# Mutational analysis of a nanobody against a DUF2442 domain-containing protein

The target is a DUF2442 domain-containing protein from Pseudomonadota.

Target sequence: MCACSVLADWKLAVTFNDGLSGMVDMCTLVHQDNAGVFKPLRDVAFFESAYLEYGAVTWPNGADISPLAMYKAIKRDGIWQGDDELC

Starting nanobody, numbered sequentially along the chain: QVQLQESGGGLVQAGGSLRLSCAASGSISSYGYMGWYRQAPGKQREFVAISINRHENYAGSVKGRFTISRDNAKNTVYLQMNSLEPEDTAVYYCNVNANLEQYWGQGTQVTVSA

All structures and effects on binding described here are computed from modelled interfaces, not measured.

## The CDR2 edge and CDR3

The first mutant carries Tyr58→Phe in CDR2, and predicted affinity rises. Both rings only graze the target's Ala8 and Asp9, but the neighbouring binder residue Asn57 gains a hydrogen bond to Asp9. The benefit of removing the hydroxyl may therefore be indirect. This mutant becomes the baseline, the best design so far, on which further mutants are built and against which they are compared.

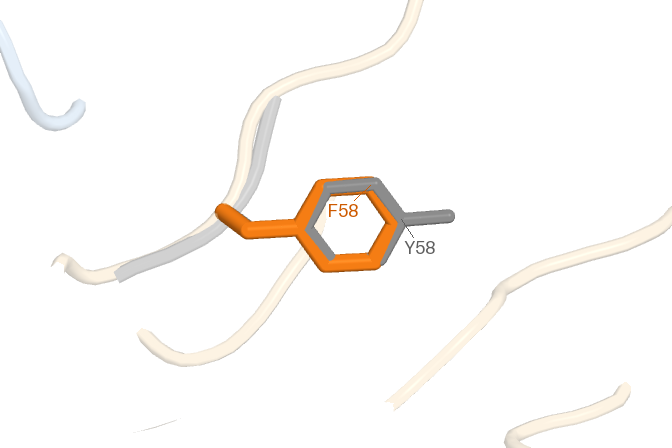
Tyr58→Phe is shown with the old side chain in gray and the new one in orange; target residues, blue in close-ups, are too distant to appear here. Throughout, dashed lines are the polar contacts of just the one model drawn; the discussion ignores those that don't recur across predictions.

With Asn97→Val in CDR3, predicted affinity falls sharply. Asn97 forms a hydrogen bond with Thr15 on a target strand, whereas the valine mutant cannot be placed reliably on the target. Valine has no polar side-chain group to offer the threonine hydroxyl, which may explain the loss.

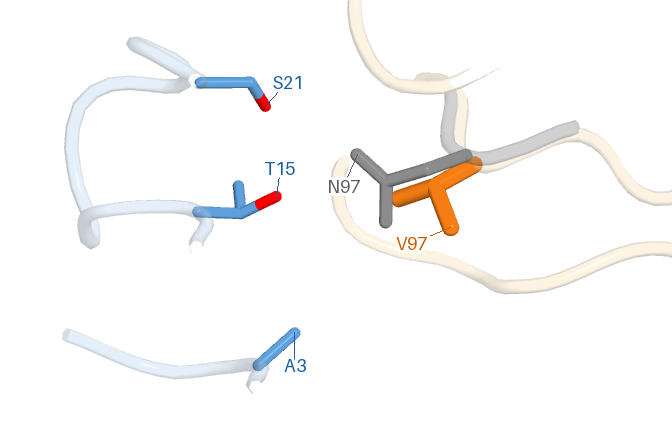
Asn97→Val is overlaid on the baseline pose, beside target Ala3, Thr15 and Ser21.

## CDR1

Gly32→Pro causes a large fall in predicted affinity. The glycine just brushes the target's Ser21, and with proline no dependable binding mode emerges. There is little contact to lose, so the cause may lie in the backbone, which proline restricts immediately beside the binder's Tyr33.

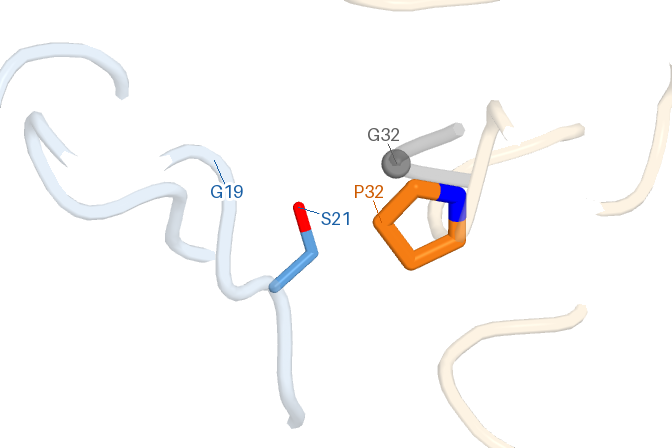
Gly32→Pro is superimposed on the baseline pose, with target Gly19 and Ser21.

Predicted affinity also falls with Ile28→Ser. Neither residue makes a persistent contact with the target, yet the binder's Tyr33 loses its hydrogen bond to target Ser5. Ile28 may support the shape of CDR1, although the contacts do not establish this.

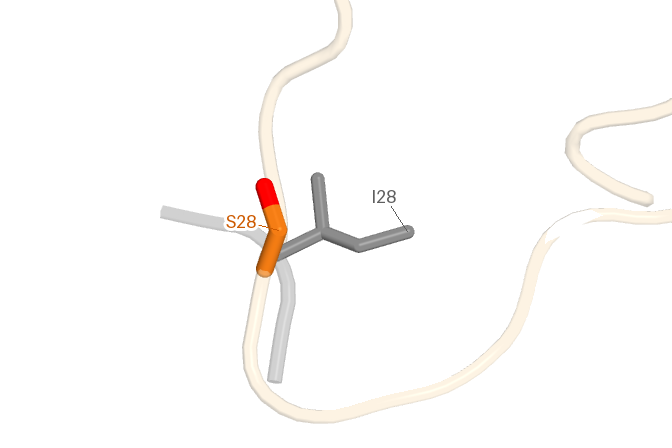
Ile28→Ser is shown with no target residue near enough to draw.

## The strand face and adjoining loop

The combination of Asn53→Ala and Glu56→Pro in CDR2 with Asn97→Leu in CDR3 lowers predicted affinity steeply. In the baseline, Asn53 hydrogen-bonds to the backbone of target Ser21 and rests against Gly78, Glu56 skims target Met23, and Asn97 bonds to target Thr15. The mutant has no well-defined position on the target. It removes two hydrogen-bonding side chains and constrains the backbone at once, so the loss cannot be assigned to one mutation.

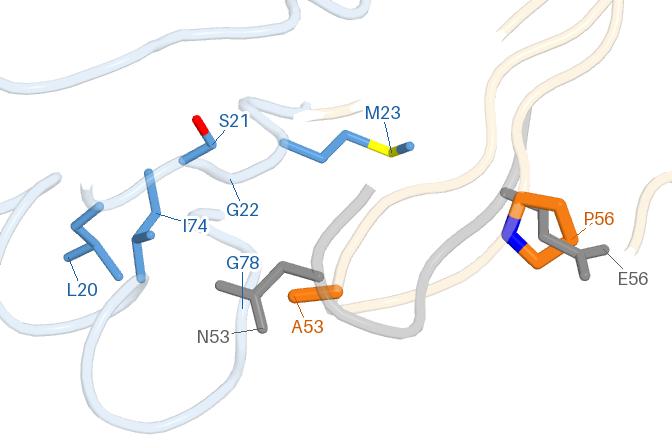
Asn53→Ala and Glu56→Pro are overlaid on the baseline pose, near target residues including Ser21, Met23 and Gly78.

When CDR2 takes Ile50→Phe, predicted affinity falls far below the baseline. Ile50 makes an aliphatic contact with Leu7 on a target strand, while the phenylalanine mutant yields no convincing complex. Both side chains are hydrophobic, which points to the size and rigidity of the ring as the likely problem.

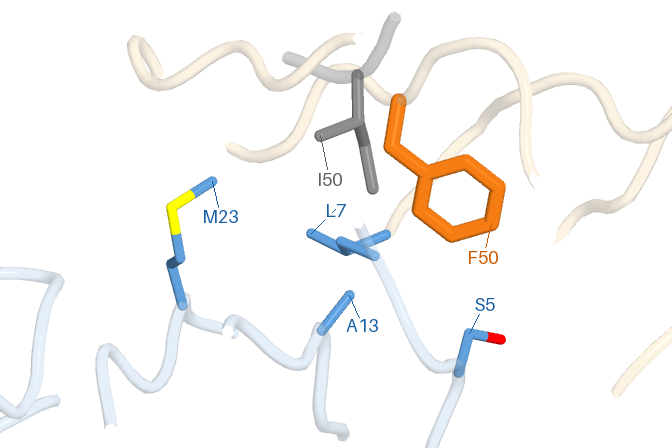
Ile50→Phe is shown with target Ser5, Leu7, Ala13 and Met23.

The next mutant combines Tyr33→Trp in CDR1 with Asn57→Asp and the reversion Phe58→Tyr in CDR2, and predicted affinity rises. Tyr33 hydrogen-bonds to target Ser5 and lies against Ala13, whereas the broader indole covers target Ala3, Cys4, Ser5, Ala13 and Val14. These mostly small strand residues plausibly leave room for a large, flat ring. Elsewhere, the binder's Tyr37 gains hydrogen bonds to target Ser5 and the Val6 backbone, and its Leu100 comes to rest on target Cys2.

Asn57 contacts target Leu7 and Ala8 and hydrogen-bonds to the Ala8 backbone and Asp9. Asp57 instead meets target Lys11 and Met23, its negative charge forming a salt bridge with the lysine. The restored Tyr58 has no lasting target contact. This comparison alone cannot apportion the gain, and all three mutations pass into the new baseline.

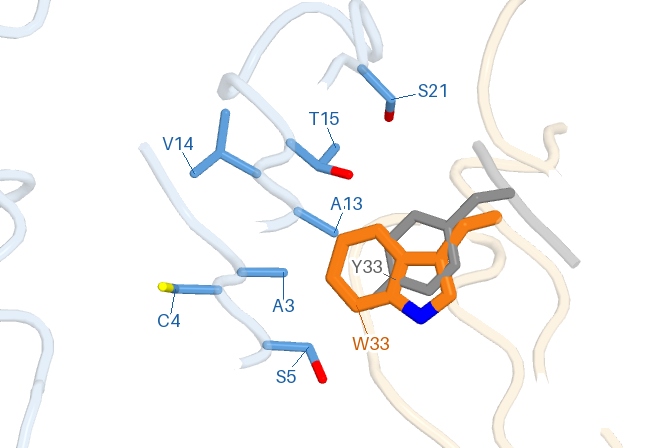
Tyr33→Trp is shown against target residues including Ala3, Cys4, Ser5, Ala13 and Val14.

Ile52→Phe, in CDR2, brings a steep fall in predicted affinity. Isoleucine sits against target Ala13, Ser21, Gly22 and Met23, and phenylalanine keeps all of these but Ser21. The binder's Asn53 also loses its bond to the Ser21 backbone, and its His55 parts from Met23. The ring appears to fit only by displacing its neighbours.

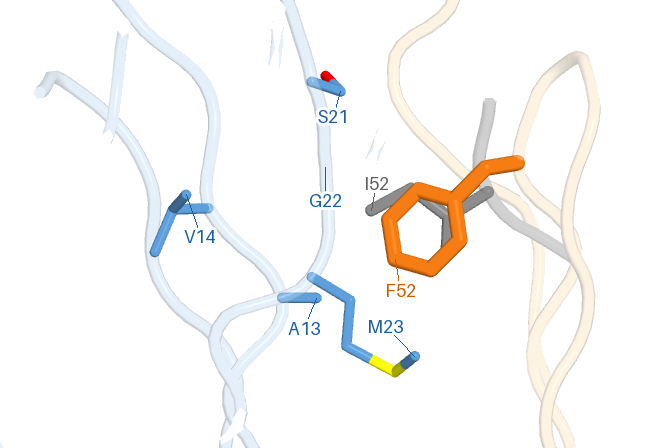
Ile52→Phe is shown with target Ala13, Val14, Ser21, Gly22 and Met23.

Predicted affinity likewise falls sharply with Ile52→His. In place of the isoleucine's close fit, there is no reliably modelled complex. Histidine brings both a ring and polarity to a largely nonpolar patch, and either could be unfavourable.

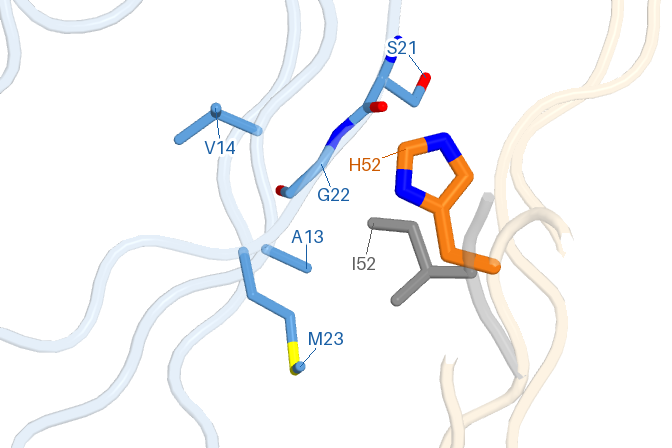
Ile52→His is laid over the baseline pose, beside target Ala13, Val14 and Ser21 to Met23.

Together, the CDR2 mutations Asn53→Ser, His55→Arg and Asp57→Arg make predicted affinity fall heavily. In the baseline, Asn53 bonds to the target's Ser21 backbone and Asp57 pairs with its Lys11, while His55 contacts target Met23, Gly78 and Ile79 and bonds to the Asp77 backbone.

The mutant docks differently. Ser53 scarcely reaches target Asp77 and Gly78, and Arg55 forms a salt bridge with Asp77. Arg57 bonds to the backbones of target Asp77 and Asp83 and lies along Ile79, Asp83, Asp84 and Leu86. The added positive charge may draw CDR2 toward this acidic stretch at the expense of its original contacts, though the three mutations are not separable.

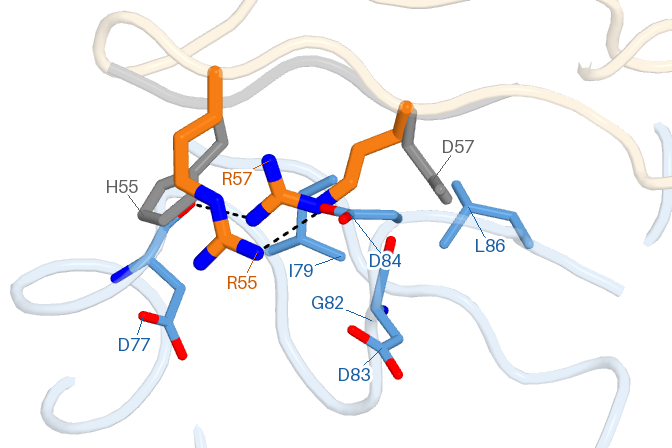
Asp57→Arg and His55→Arg are shown with the baseline binder laid onto the new pose, near target Asp77, Ile79, Asp83, Asp84 and Leu86.

A mutant spanning all three CDRs, with Gly32→Tyr, Ile52→Leu and Asn95→Gln, also shows a large fall in predicted affinity. Where Gly32 and Asn95 make only marginal contacts, Tyr32 lies against target Thr15 and Gly19, and Gln95 hydrogen-bonds to target Ser5, as the binder's Gln102 now does too. However, Leu52 retains only target Ala13 and Gly22. The binder also loses the contact of Trp33 with Cys4, the bond of Tyr37 to Ser5 and the contact of His55 with Met23. The new interactions seem not to repay those displaced, but no single mutation can be blamed.

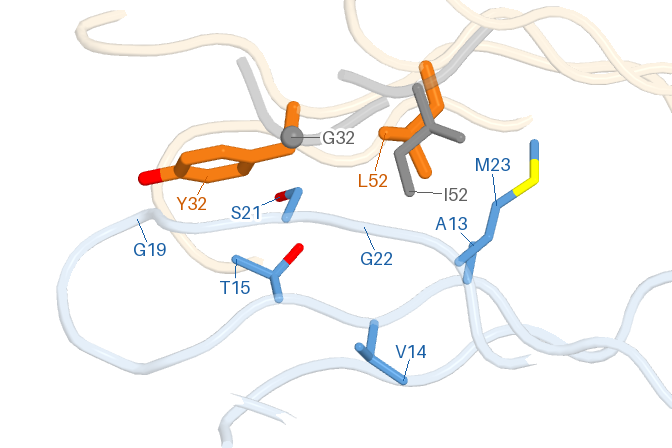
Ile52→Leu and Gly32→Tyr are shown with target residues including Ala13, Thr15, Gly19 and Gly22.

With the single reversion Trp33→Tyr, predicted affinity falls. Tyrosine recovers its hydrogen bond to target Ser5, but its packing shrinks to Ala13. The binder's Tyr37 loses its own bond to Ser5, Ile52 parts from target Met23, and Gln102 loses a bond to the target's Cys4 backbone. This mutant isolates a contribution from tryptophan, which probably acts both by covering the strands and by seating nearby side chains.

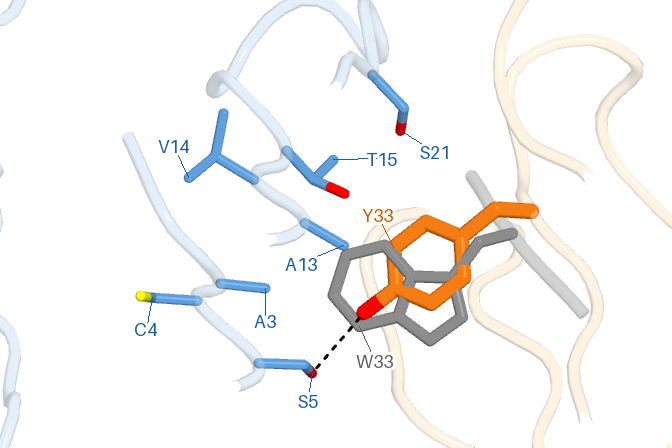
Trp33→Tyr is shown against target Ala3 to Ser5, Ala13 to Thr15, and Ser21.

His55→Met in CDR2 raises predicted affinity. Methionine keeps the contacts with target Met23 and the loop residue Gly78, but gives up those with Ile79 and the Asp77 backbone. The binder's Asp57 also stops touching Met23. The contacts alone do not explain the gain, although a flexible, nonpolar side chain may suit the target methionine better than an imidazole does. Met55 joins the baseline.

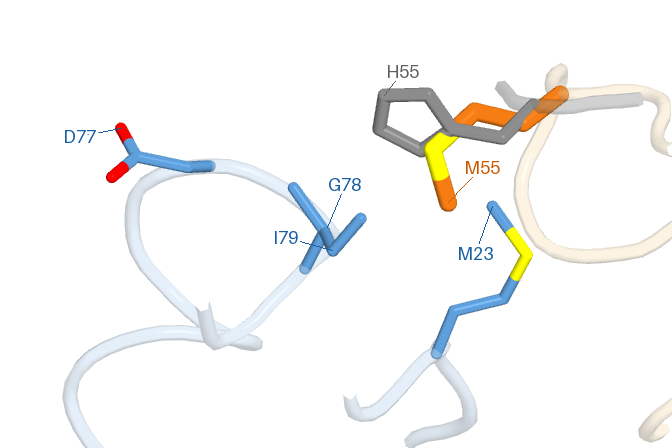
His55→Met is shown with target Met23, Asp77, Gly78 and Ile79.

On this baseline, Ile50→Trp sends predicted affinity sharply down. Isoleucine contacts only target Leu7, whereas tryptophan also reaches Ala13, Gly22 and Met23. Meanwhile, the binder's Ile52 loses Ala13 and Met23. The indole seems to compete for surface that is already occupied, consistent with the poor tolerance of phenylalanine here.

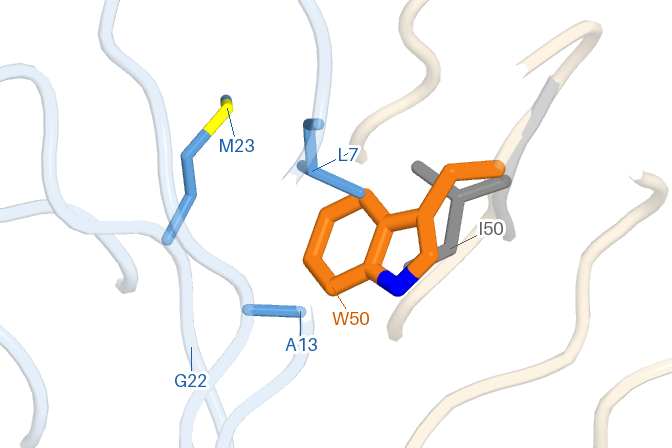
Ile50→Trp is shown with target Leu7, Ala13, Gly22 and Met23.

Predicted affinity falls with Ile52→Ala. Of the isoleucine's contacts with target Ala13, Ser21, Gly22 and Met23, only a glancing touch on Met23 survives, and renewed contact between binder Asp57 and Met23 does not compensate. Alanine probably underfills the site, which appears less costly than introducing a ring.

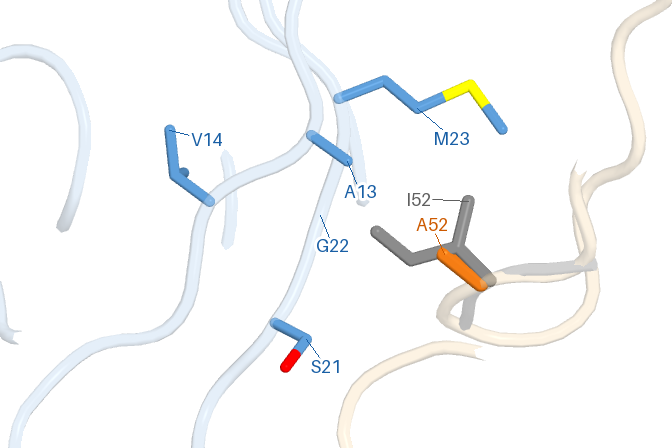
Ile52→Ala is shown beside target Ala13, Val14, Ser21, Gly22 and Met23.

The Ile50→Met mutant also loses predicted affinity. Methionine preserves the contact with target Leu7, and the binder's Asp57 even gains contacts with target Leu7 and Lys11 and a bond to the Ala8 backbone. These changes do not account for the fall. Isoleucine's compact, branched shape may simply fit best, with a flexible chain less disruptive than an aromatic ring.

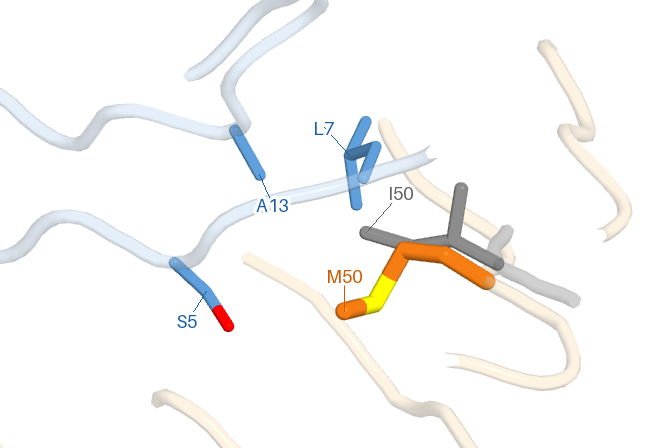
Ile50→Met is shown with target Ser5, Leu7 and Ala13.

## CDR3 and the target's N-terminal strand

Leu100→Ala produces a fall in predicted affinity. Leucine rests against target Cys2, which alanine can hardly reach. The longer side chain probably supplies useful hydrophobic contact at this end of the strand.

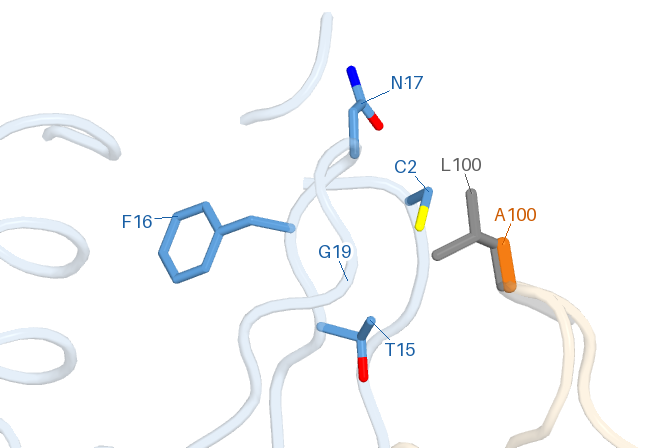
Leu100→Ala is shown with target Cys2, Thr15, Phe16, Asn17 and Gly19.

With Asn97→Met, predicted affinity falls as well. Methionine exchanges the hydrogen bond to target Thr15 for packing against Thr15 and Ala3. The binder's Trp33 loses target Ala3 and Cys4, and its Gln102 loses the bond to the Cys4 backbone. Taken with the valine mutant, this suggests that position 97 is better served by a small polar side chain than by a hydrophobic one.

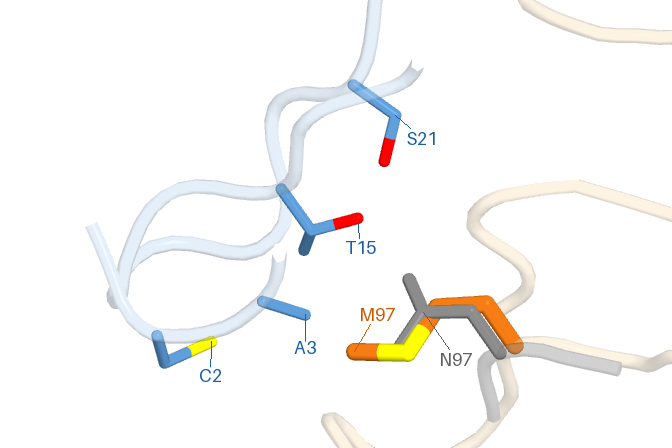
Asn97→Met is shown with target Cys2, Ala3, Thr15 and Ser21.

## The interface as a whole

The best design carries Tyr33→Trp, His55→Met and Asn57→Asp, with position 58 back at its original tyrosine. Its predicted affinity is far above that of the starting nanobody, and its interface is modelled with confidence.

Final sequence: QVQLQESGGGLVQAGGSLRLSCAASGSISSYGWMGWYRQAPGKQREFVAISINRMEDYAGSVKGRFTISRDNAKNTVYLQMNSLEPEDTAVYYCNVNANLEQYWGQGTQVTVSA

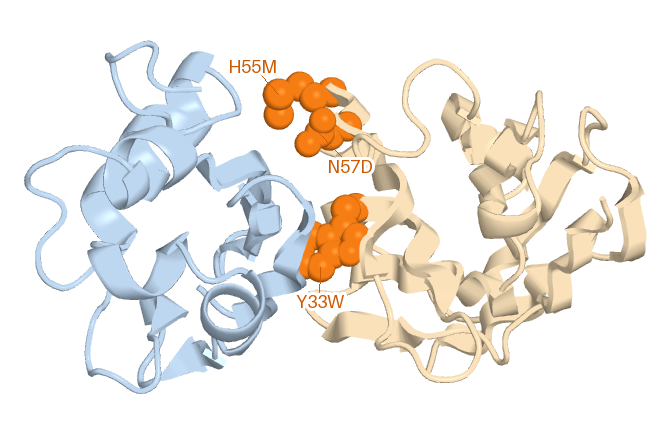
The whole complex is shown with the target in pale blue, the binder in pale orange and the side chains that differ from the start as orange spheres.

The predictions favour a binder that covers the target's strands with closely fitted hydrophobic side chains. Position 33 prefers the broad ring of tryptophan over target Ala3 to Ser5, Ala13 and Val14. Positions 50 and 52 prefer isoleucine, the first against target Leu7 and the second against Ala13 and Ser21 to Met23. Met55 on target Met23 and Gly78, and Leu100 on target Cys2, extend this surface, as does the unmutated framework residue Phe47 on target Leu7 and Ala8.

Among the polar contacts, the bond from Asn97 to target Thr15 has the most direct support. The favoured model also pairs Asp57 with target Lys11, Asn53 with the Ser21 backbone, Tyr37 with Ser5 and the Val6 backbone, and Gln102 with the Cys4 backbone, although none of these binder residues is mutated alone.

The predictions disfavour rings at positions 50 and 52, methionine at 50, alanine at 52 or 100, hydrophobic residues at 97, proline at 32, serine at 28 and the arginine-rich version of CDR2. Against this target, they generally favour preserving the fit of neighbouring side chains over adding contacts at its expense.